Nanobody substitutions against quinol monooxygenase YgiN

The nanobody covered an exposed strand of YgiN from Thermoactinomycetaceae, along with neighbouring strand and helix residues. All structures and binding effects described here were computed, and none was measured.

Target: MNTHFGMYVKFTSHKGKRDLLVKELLTAAKNLQSIEGCLLYIINSSSSDENTVWVTEVWESPEAHKASLLLEESKAAIERAKNLIISVESIELSTIGGKGL

Starting nanobody: QVQLVESGGGLVQAGGSLRLSCAASGRISISWAMGWFRQAPGKEREFVAAINWILGKTYYADSVKGRFTISRDNAKNTVYLQMNSLKPEDTAVYYCAASGNWKEGDLPESRFDYWGQGTQVTVSS

Here is the predicted structure of the unmutated complex.
Amino acid sequence: MNTHFGMYVKFTSHKGKRDLLVKELLTAAKNLQSIEGCLLYIINSSSSDENTVWVTEVWESPEAHKASLLLEESKAAIERAKNLIISVESIELSTIGGKGL
Amino acid sequence: QVQLVESGGGLVQAGGSLRLSCAASGRISISWAMGWFRQAPGKEREFVAAINWILGKTYYADSVKGRFTISRDNAKNTVYLQMNSLKPEDTAVYYCAASGNWKEGDLPESRFDYWGQGTQVTVSS
Repeated sequence: MNTHFGMYVKFTSHKGKRDLLVKELLTAAKNLQSIEGCLLYIINSSSSDENTVWVTEVWESPEAHKASLLLEESKAAIERAKNLIISVESIELSTIGGKGL
Repeated sequence: QVQLVESGGGLVQAGGSLRLSCAASGRISISWAMGWFRQAPGKEREFVAAINWILGKTYYADSVKGRFTISRDNAKNTVYLQMNSLKPEDTAVYYCAASGNWKEGDLPESRFDYWGQGTQVTVSS
């Protein structure tokens, strides 16, 4: 059974900045459509916390994820978003499979 | 498991400069912060500087603002501390440290889960 590199990423935005952060994350997701190593990148607003965005990610490998962060488009997106974010937390997973994969 | 190895410490005269490096072995996640603490003889270990691994946001103790600069090289898994205008009170063992979850603002020692063995910095009058 092949596994992939999964992540749940929790971004906490500055007050009033969540929609701007979502916009930046959606732009990043669009740019990832051409990246073969990215299998899933879904942006979710928390229903209970107005400053929280969750991202569900699946990558072919940790190396594919790291390589994506070194791309100039990724660095530019991070630069635009960095002042919207007050914390980043993540849970790393071995993604076994499921619907949508 | 991440292992941290410091280098670049030494003896320098007041007013001088040193650059510390911290190489991380293993994978550093997007949620991580890396930074530096220092401990002078007979004192508690104190925060010096930190940088968020992916965002590049930096934080400094008031005692080093304007004199020290923290930076990182994501490709090399390395964090640097450029220390300029050194003073005798900067004499300490400098420890590289890493935290698995980044939060803007206060970065207390208890948040850091991984530590290097330290490198001695001595500033002579």

Numbering runs sequentially along each chain, with no antibody scheme. In the starting model, CDR3 paired backbone to backbone with target I86 and V88. CDR1 reached target S90 and E92, while CDR2 lay against target L69, I78, K82 and I85. Every substitution was made in the nanobody, on the best design so far.

Mutant 1. K103→R/E104→R, in CDR3, scored far below the starting design. K103 had rested on target S87, while E104 had hydrogen-bonded to target H14 and paired with the I86 backbone. The mutant could not be placed reliably, so its contacts were unknown. The added positive charge may have suited this strand edge poorly.

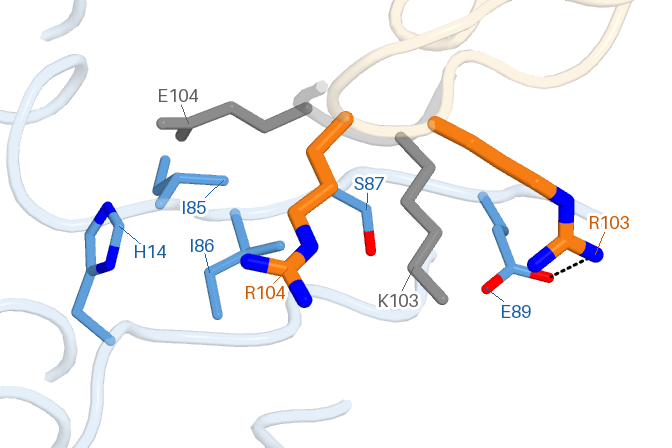
K103→R/E104→R near target H14, I86, S87 and E89, with old side chains gray, new ones orange and target residues blue. These views use one predicted model apiece and draw its polar contacts as dashes; only those that persist from model to model count as bonds in the text.

Mutant 2. W32→Y/I54→L was predicted to be helpful and became the best design so far. In CDR2, residue 54 kept target L69 and exchanged I78 for F11, perhaps because leucine's different branching suited this hydrophobic patch. Neither aromatic at CDR1 position 32 touched the target steadily, and nanobody S29 lost its hydrogen bond to target E92. The two substitutions could not be credited separately.

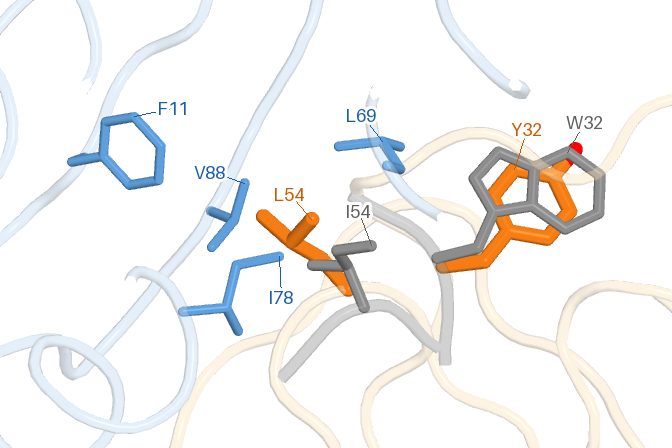
W32→Y/I54→L with target F11, L69, I78 and V88.

Mutant 3. With S31→G/L55→Y, predicted affinity fell. In CDR1, S31 had packed against target V88 and E89 and hydrogen-bonded to S90, whereas glycine only grazed the strand. In CDR2, Y55 kept target K82 and I85 and added V88, but nanobody K57 lost its hold on K82 and the I85 backbone. Either the missing hydroxyl or the larger ring could have been responsible.

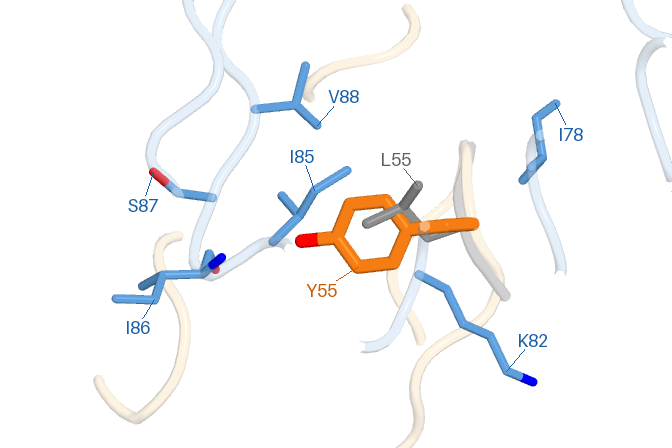
L55→Y with target K82, I85 and V88.

Mutant 4. K57→V, in CDR2, was predicted to be harmless but no improvement, and was not kept. Valine still touched target K82 but could not replace lysine's hydrogen bond to the I85 backbone. That bond seemed dispensable, although a new contact between nanobody R27 and target P62 may have compensated.

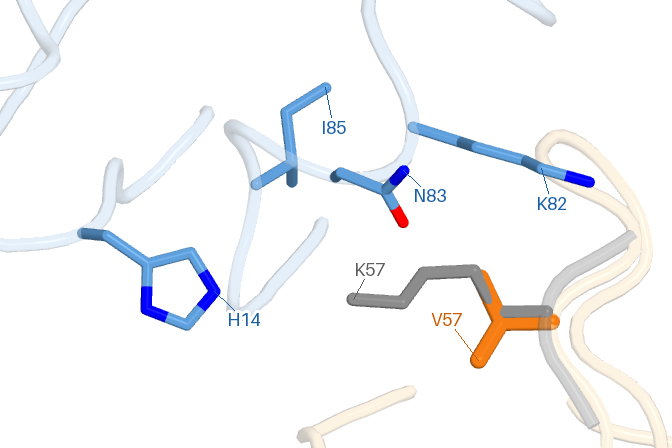
K57→V beside target K82, N83 and I85.

Mutant 5. I30→L/S31→K, in CDR1, was far inferior by the score. L30 kept target V9 and added M7 and H65, but K31 hardly met the strand and lacked serine's hydrogen bond to target S90. Nanobody S29 lost its bond to S90 too. The weakened polar anchoring may have outweighed the extra packing.

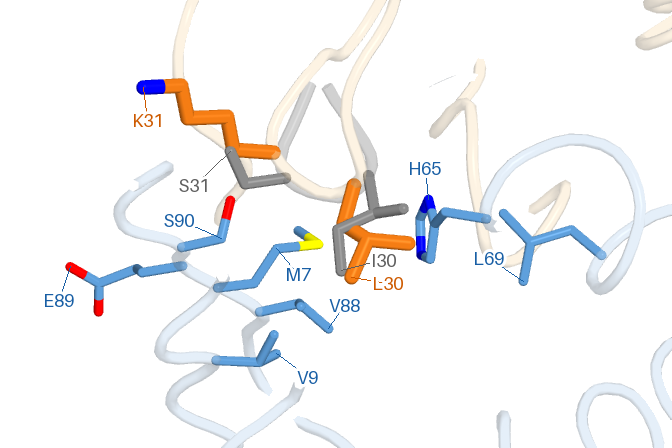
I30→L/S31→K with target M7, V9, H65, V88 and S90.

Mutant 6. K103→R/E104→D scored level with the best design so far and was set aside. R103 stayed on target S87 and formed a salt bridge with E89. The shorter D104 lost target H14 but preserved the backbone pairing with I86. A gain and a loss may have cancelled, or neither mattered much.

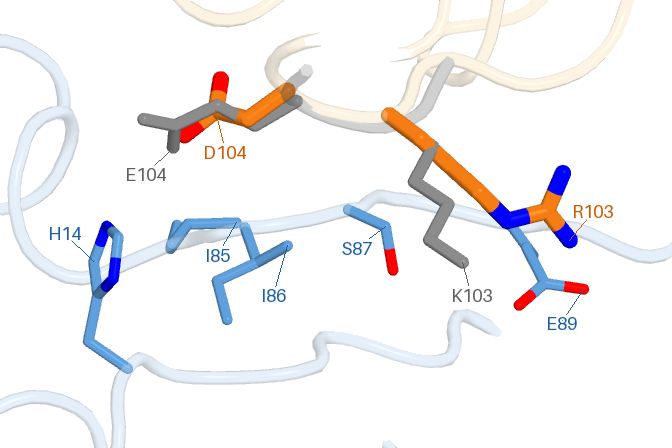
K103→R/E104→D with target H14, I86, S87 and E89.

Mutant 7. S31→V was much less likely to bind, by the model, and no dependable binding pose emerged. Valine is branched and lacks a hydroxyl, so it probably fitted poorly where serine had sat against target V88 and E89 and hydrogen-bonded to S90.

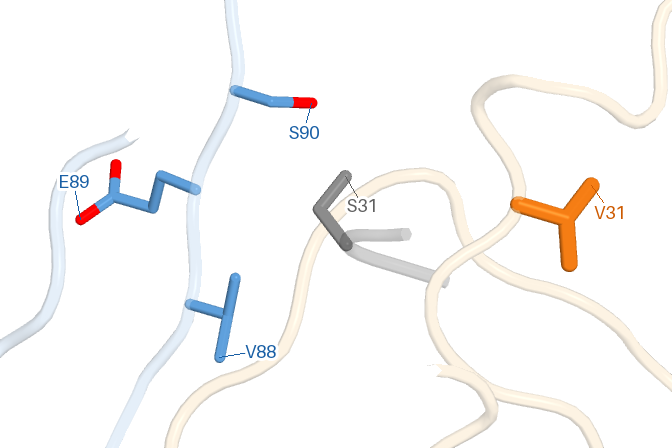
S31→V, overlaid on the earlier design's pose, near target V88, E89 and S90.

Mutant 8. L55→S was predicted to be very harmful, and the model could not settle on a complex. Leucine had packed against target I85 and K82, whose long side chain is largely nonpolar. A small polar residue presumably left that surface uncovered.

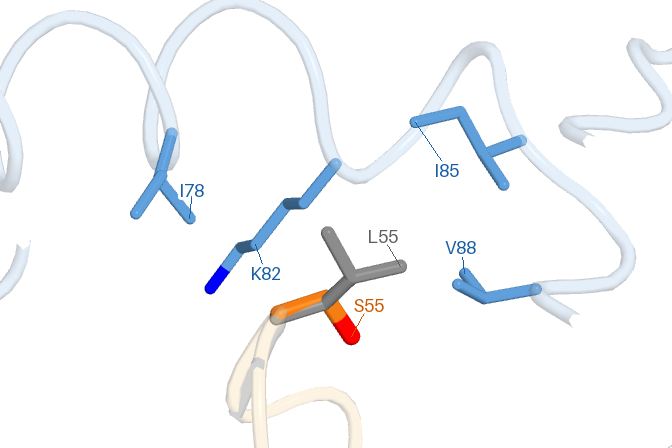
L55→S, overlaid on the earlier design's pose, near target I78, K82, I85 and V88.

Mutant 9. Predicted affinity fell sharply with K57→Y/K103→Y. Y57 hydrogen-bonded to the backbone of target K82 and N83 instead of I85, and Y103 kept target S87 while adding packing and a hydrogen bond to E89. Nanobody L55, however, came away from target K82. The contacts did not readily explain so large a drop.

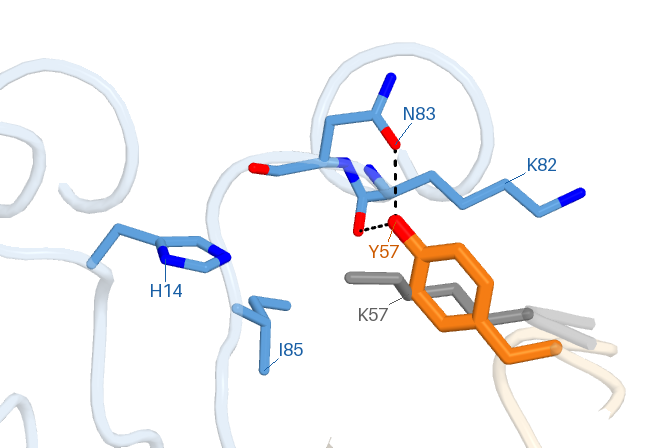
K57→Y with target K82, N83 and I85.

Mutant 10. E104→R alone scored below the best design so far. Arginine still touched target I86 but lost the backbone pairing and the hydrogen bond to H14, despite a salt bridge appearing between nanobody K103 and target E89. Since aspartate had also lost H14 without a net penalty in mutant 6, the backbone pairing looked the more important loss.

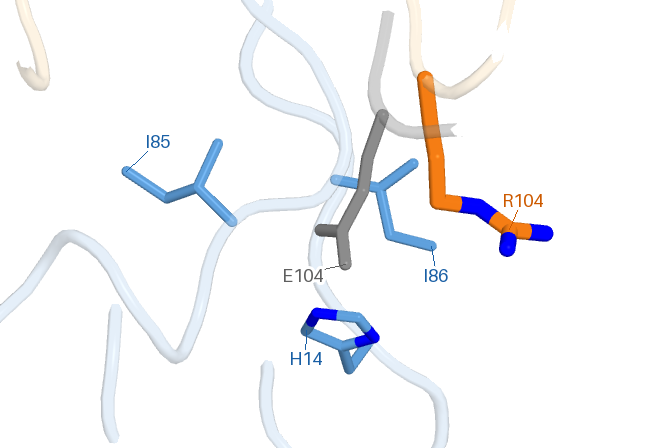
E104→R beside target H14, I85 and I86.

Mutant 11. R27→I/K103→R was inferior by the score. In CDR1, R27 had packed on target F5 and formed a salt bridge with E92, which isoleucine only brushed. R103 touched target S87 as lysine had, and nanobody K57 lost its bond to the I85 backbone. The broken charge pair was a plausible cause, though it was not tested alone.

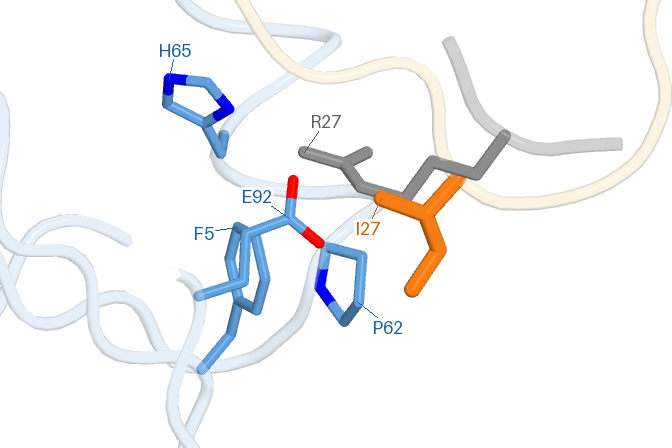
R27→I with target F5, P62, H65 and E92.

Mutant 12. L54→A lowered predicted affinity. Leucine had packed against target F11 and L69, whereas alanine made only a glancing contact with I78. This hydrophobic patch apparently needed a side chain long enough to fill it.

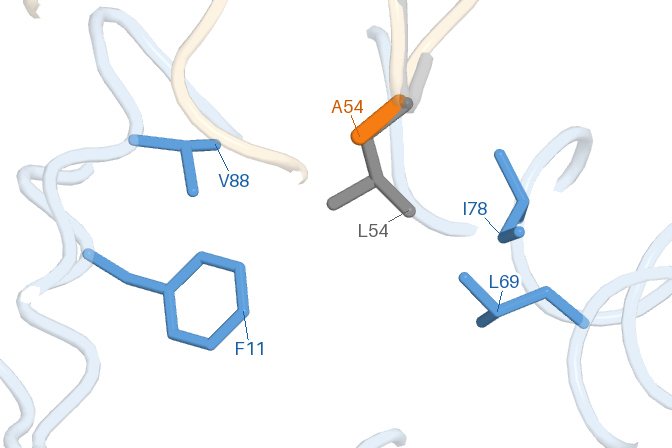
L54→A facing target F11, L69, I78 and V88.

Mutant 13. S99→A, in CDR3, scored above the best design so far and replaced it. Neither residue made steady contact with the target, and the only addition was nanobody R27 against target P62. An effect on loop shape was possible, but the contacts did not explain the gain.

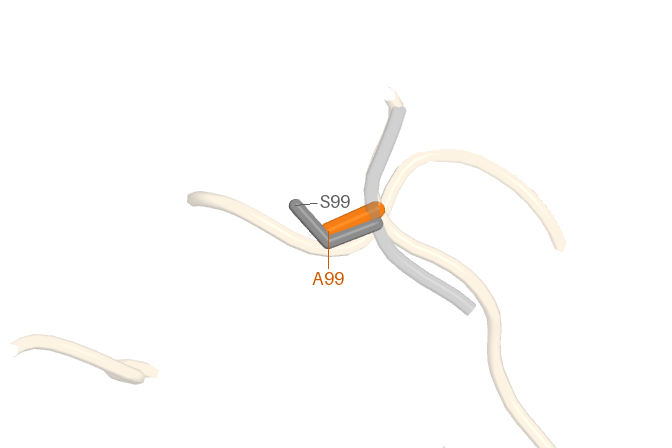
S99→A, with no target residue close enough to be drawn.

Mutant 14. S31→R was predicted to be harmful. Arginine lay against target E89 and S90 but gave up the V88 contact and the S90 hydrogen bond. Nanobody R27 also lost its hydrogen bond to target H65 and its packing on E92. As with the other replacements here, the loss of a compact hydroxyl group offered a likely explanation.

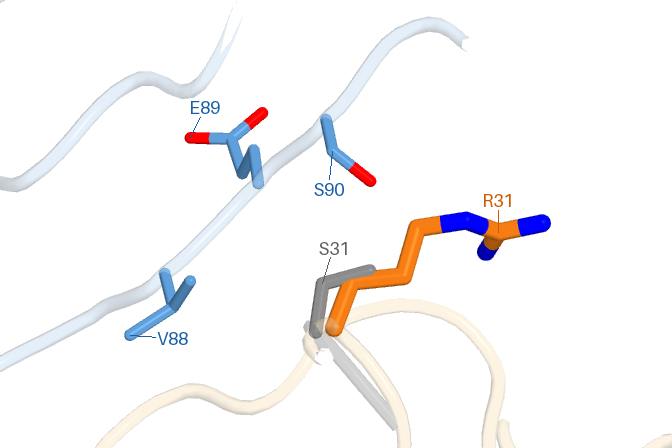
S31→R beside target V88, E89 and S90.

Mutant 15. N52→Q, in CDR2, was more likely to bind, by the model, and was carried forward. Asparagine had made no steady target contact, while glutamine packed against target V88. Its extra methylene probably supplied the reach.

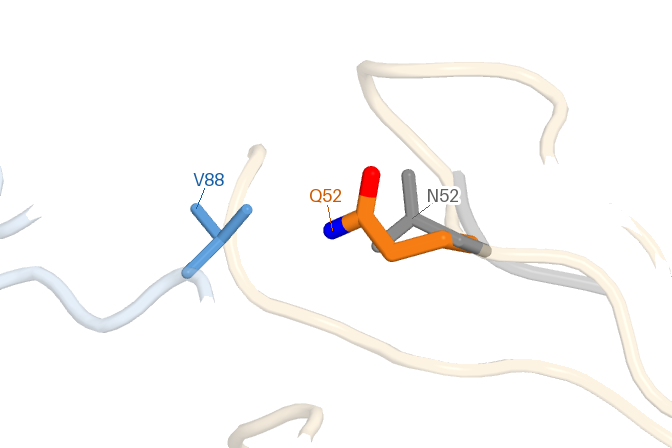
N52→Q next to target V88.

Mutant 16. L55→F/G56→S, in CDR2, scored below the best design so far. F55 kept target K82 and I85 and exchanged V88 for I78 and A81, while residue 56 stayed out of steady contact. Nanobody K57 lost its bond to the target I85 backbone, as it had alongside Y55. The ring, or the loss of a flexible glycine, may have shifted the loop.

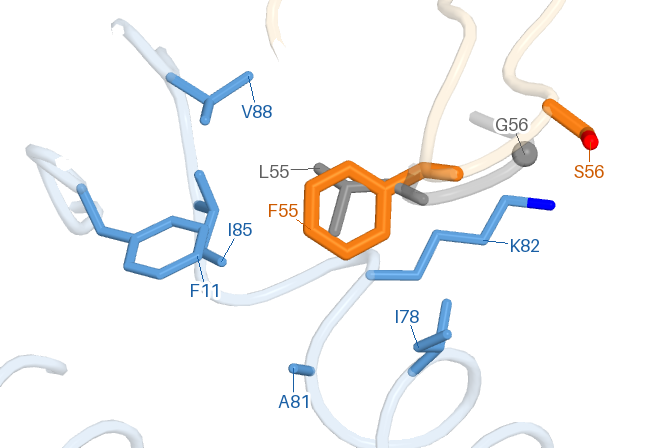
L55→F/G56→S with target I78, A81, K82, I85 and V88.

Mutant 17. Predicted affinity rose with A33→L/K103→R, and both substitutions were kept. CDR1 residue 33 had no steady target contact before or after, and R103 rested on target S87 as lysine had. Nanobody S29 and N101 gained hydrogen bonds to target E92 and the S90 backbone, respectively, while L55 left V88. This suggested an indirect adjustment of the loops, attributable to neither substitution alone.

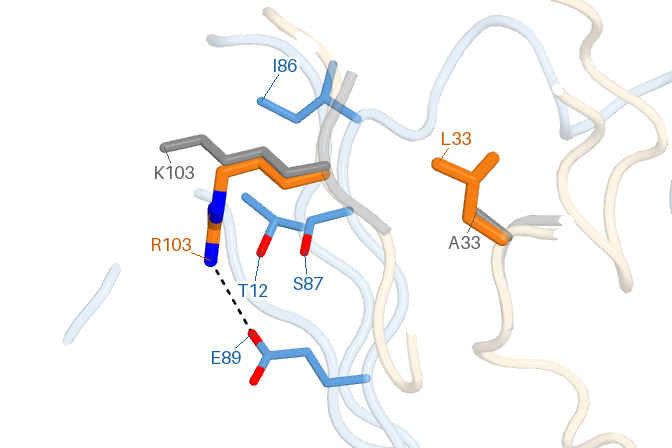
A33→L/K103→R with target T12, I86, S87 and E89.

Mutant 18. K57→R/W102→Y was inferior by the score. R57 reproduced lysine's hydrogen bonds to the backbone of target K82 and I85. In CDR3, Y102 kept the pairing with target V88 but lost tryptophan's packing on I85 and I86 and its backbone hydrogen bond to S87. Nanobody S29 also let go of target E92. The smaller ring may have covered too little strand, although its effect was not isolated.

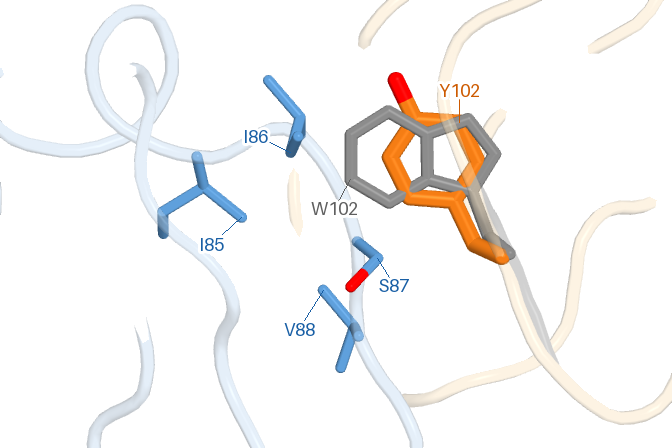
W102→Y along target I85, I86, S87 and V88.

The overall best was mutant 17, which carried W32→Y/A33→L/N52→Q/I54→L/S99→A/K103→R. It scored far above the starting design, with a confidently predicted interface.

Final nanobody: QVQLVESGGGLVQAGGSLRLSCAASGRISISYLMGWFRQAPGKEREFVAAIQWLLGKTYYADSVKGRFTISRDNAKNTVYLQMNSLKPEDTAVYYCAAAGNWREGDLPESRFDYWGQGTQVTVSS

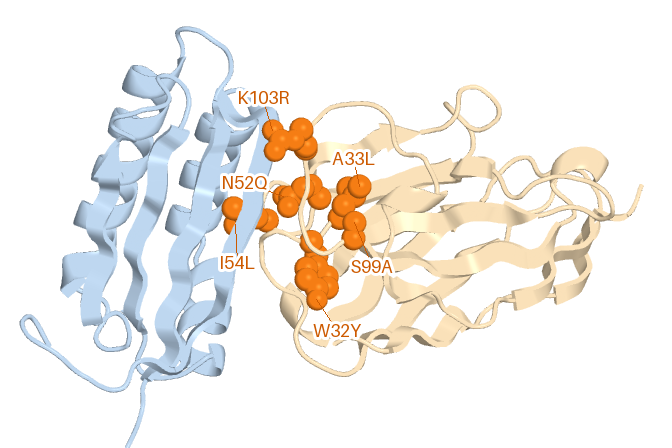
The final complex, with the target pale blue, the nanobody pale orange and side chains that differ from the start as orange spheres.

The predictions favored a binder that grips the target strand from I85 to E92. In the nanobody, that meant a broad aromatic at 102, an acidic residue at 104 with its backbone pairing intact, serine at 31 for target S90, and probably arginine at 27 for target E92. Beside the strand, they favored leucine at 54 for the hydrophobic patch around target F11, and leucine at 55 against target K82 and I85. Glutamine at 52 and alanine at 99 also helped, although neither held a steady contact in the final model. Position 57 tolerated valine, and 103 accommodated lysine or arginine. The predictions argued against replacing S31, shrinking L54 or L55, and putting arginine at 104. Aromatics at 55 or 57 appeared only in losing pairs, where new contacts did not bring better predicted binding.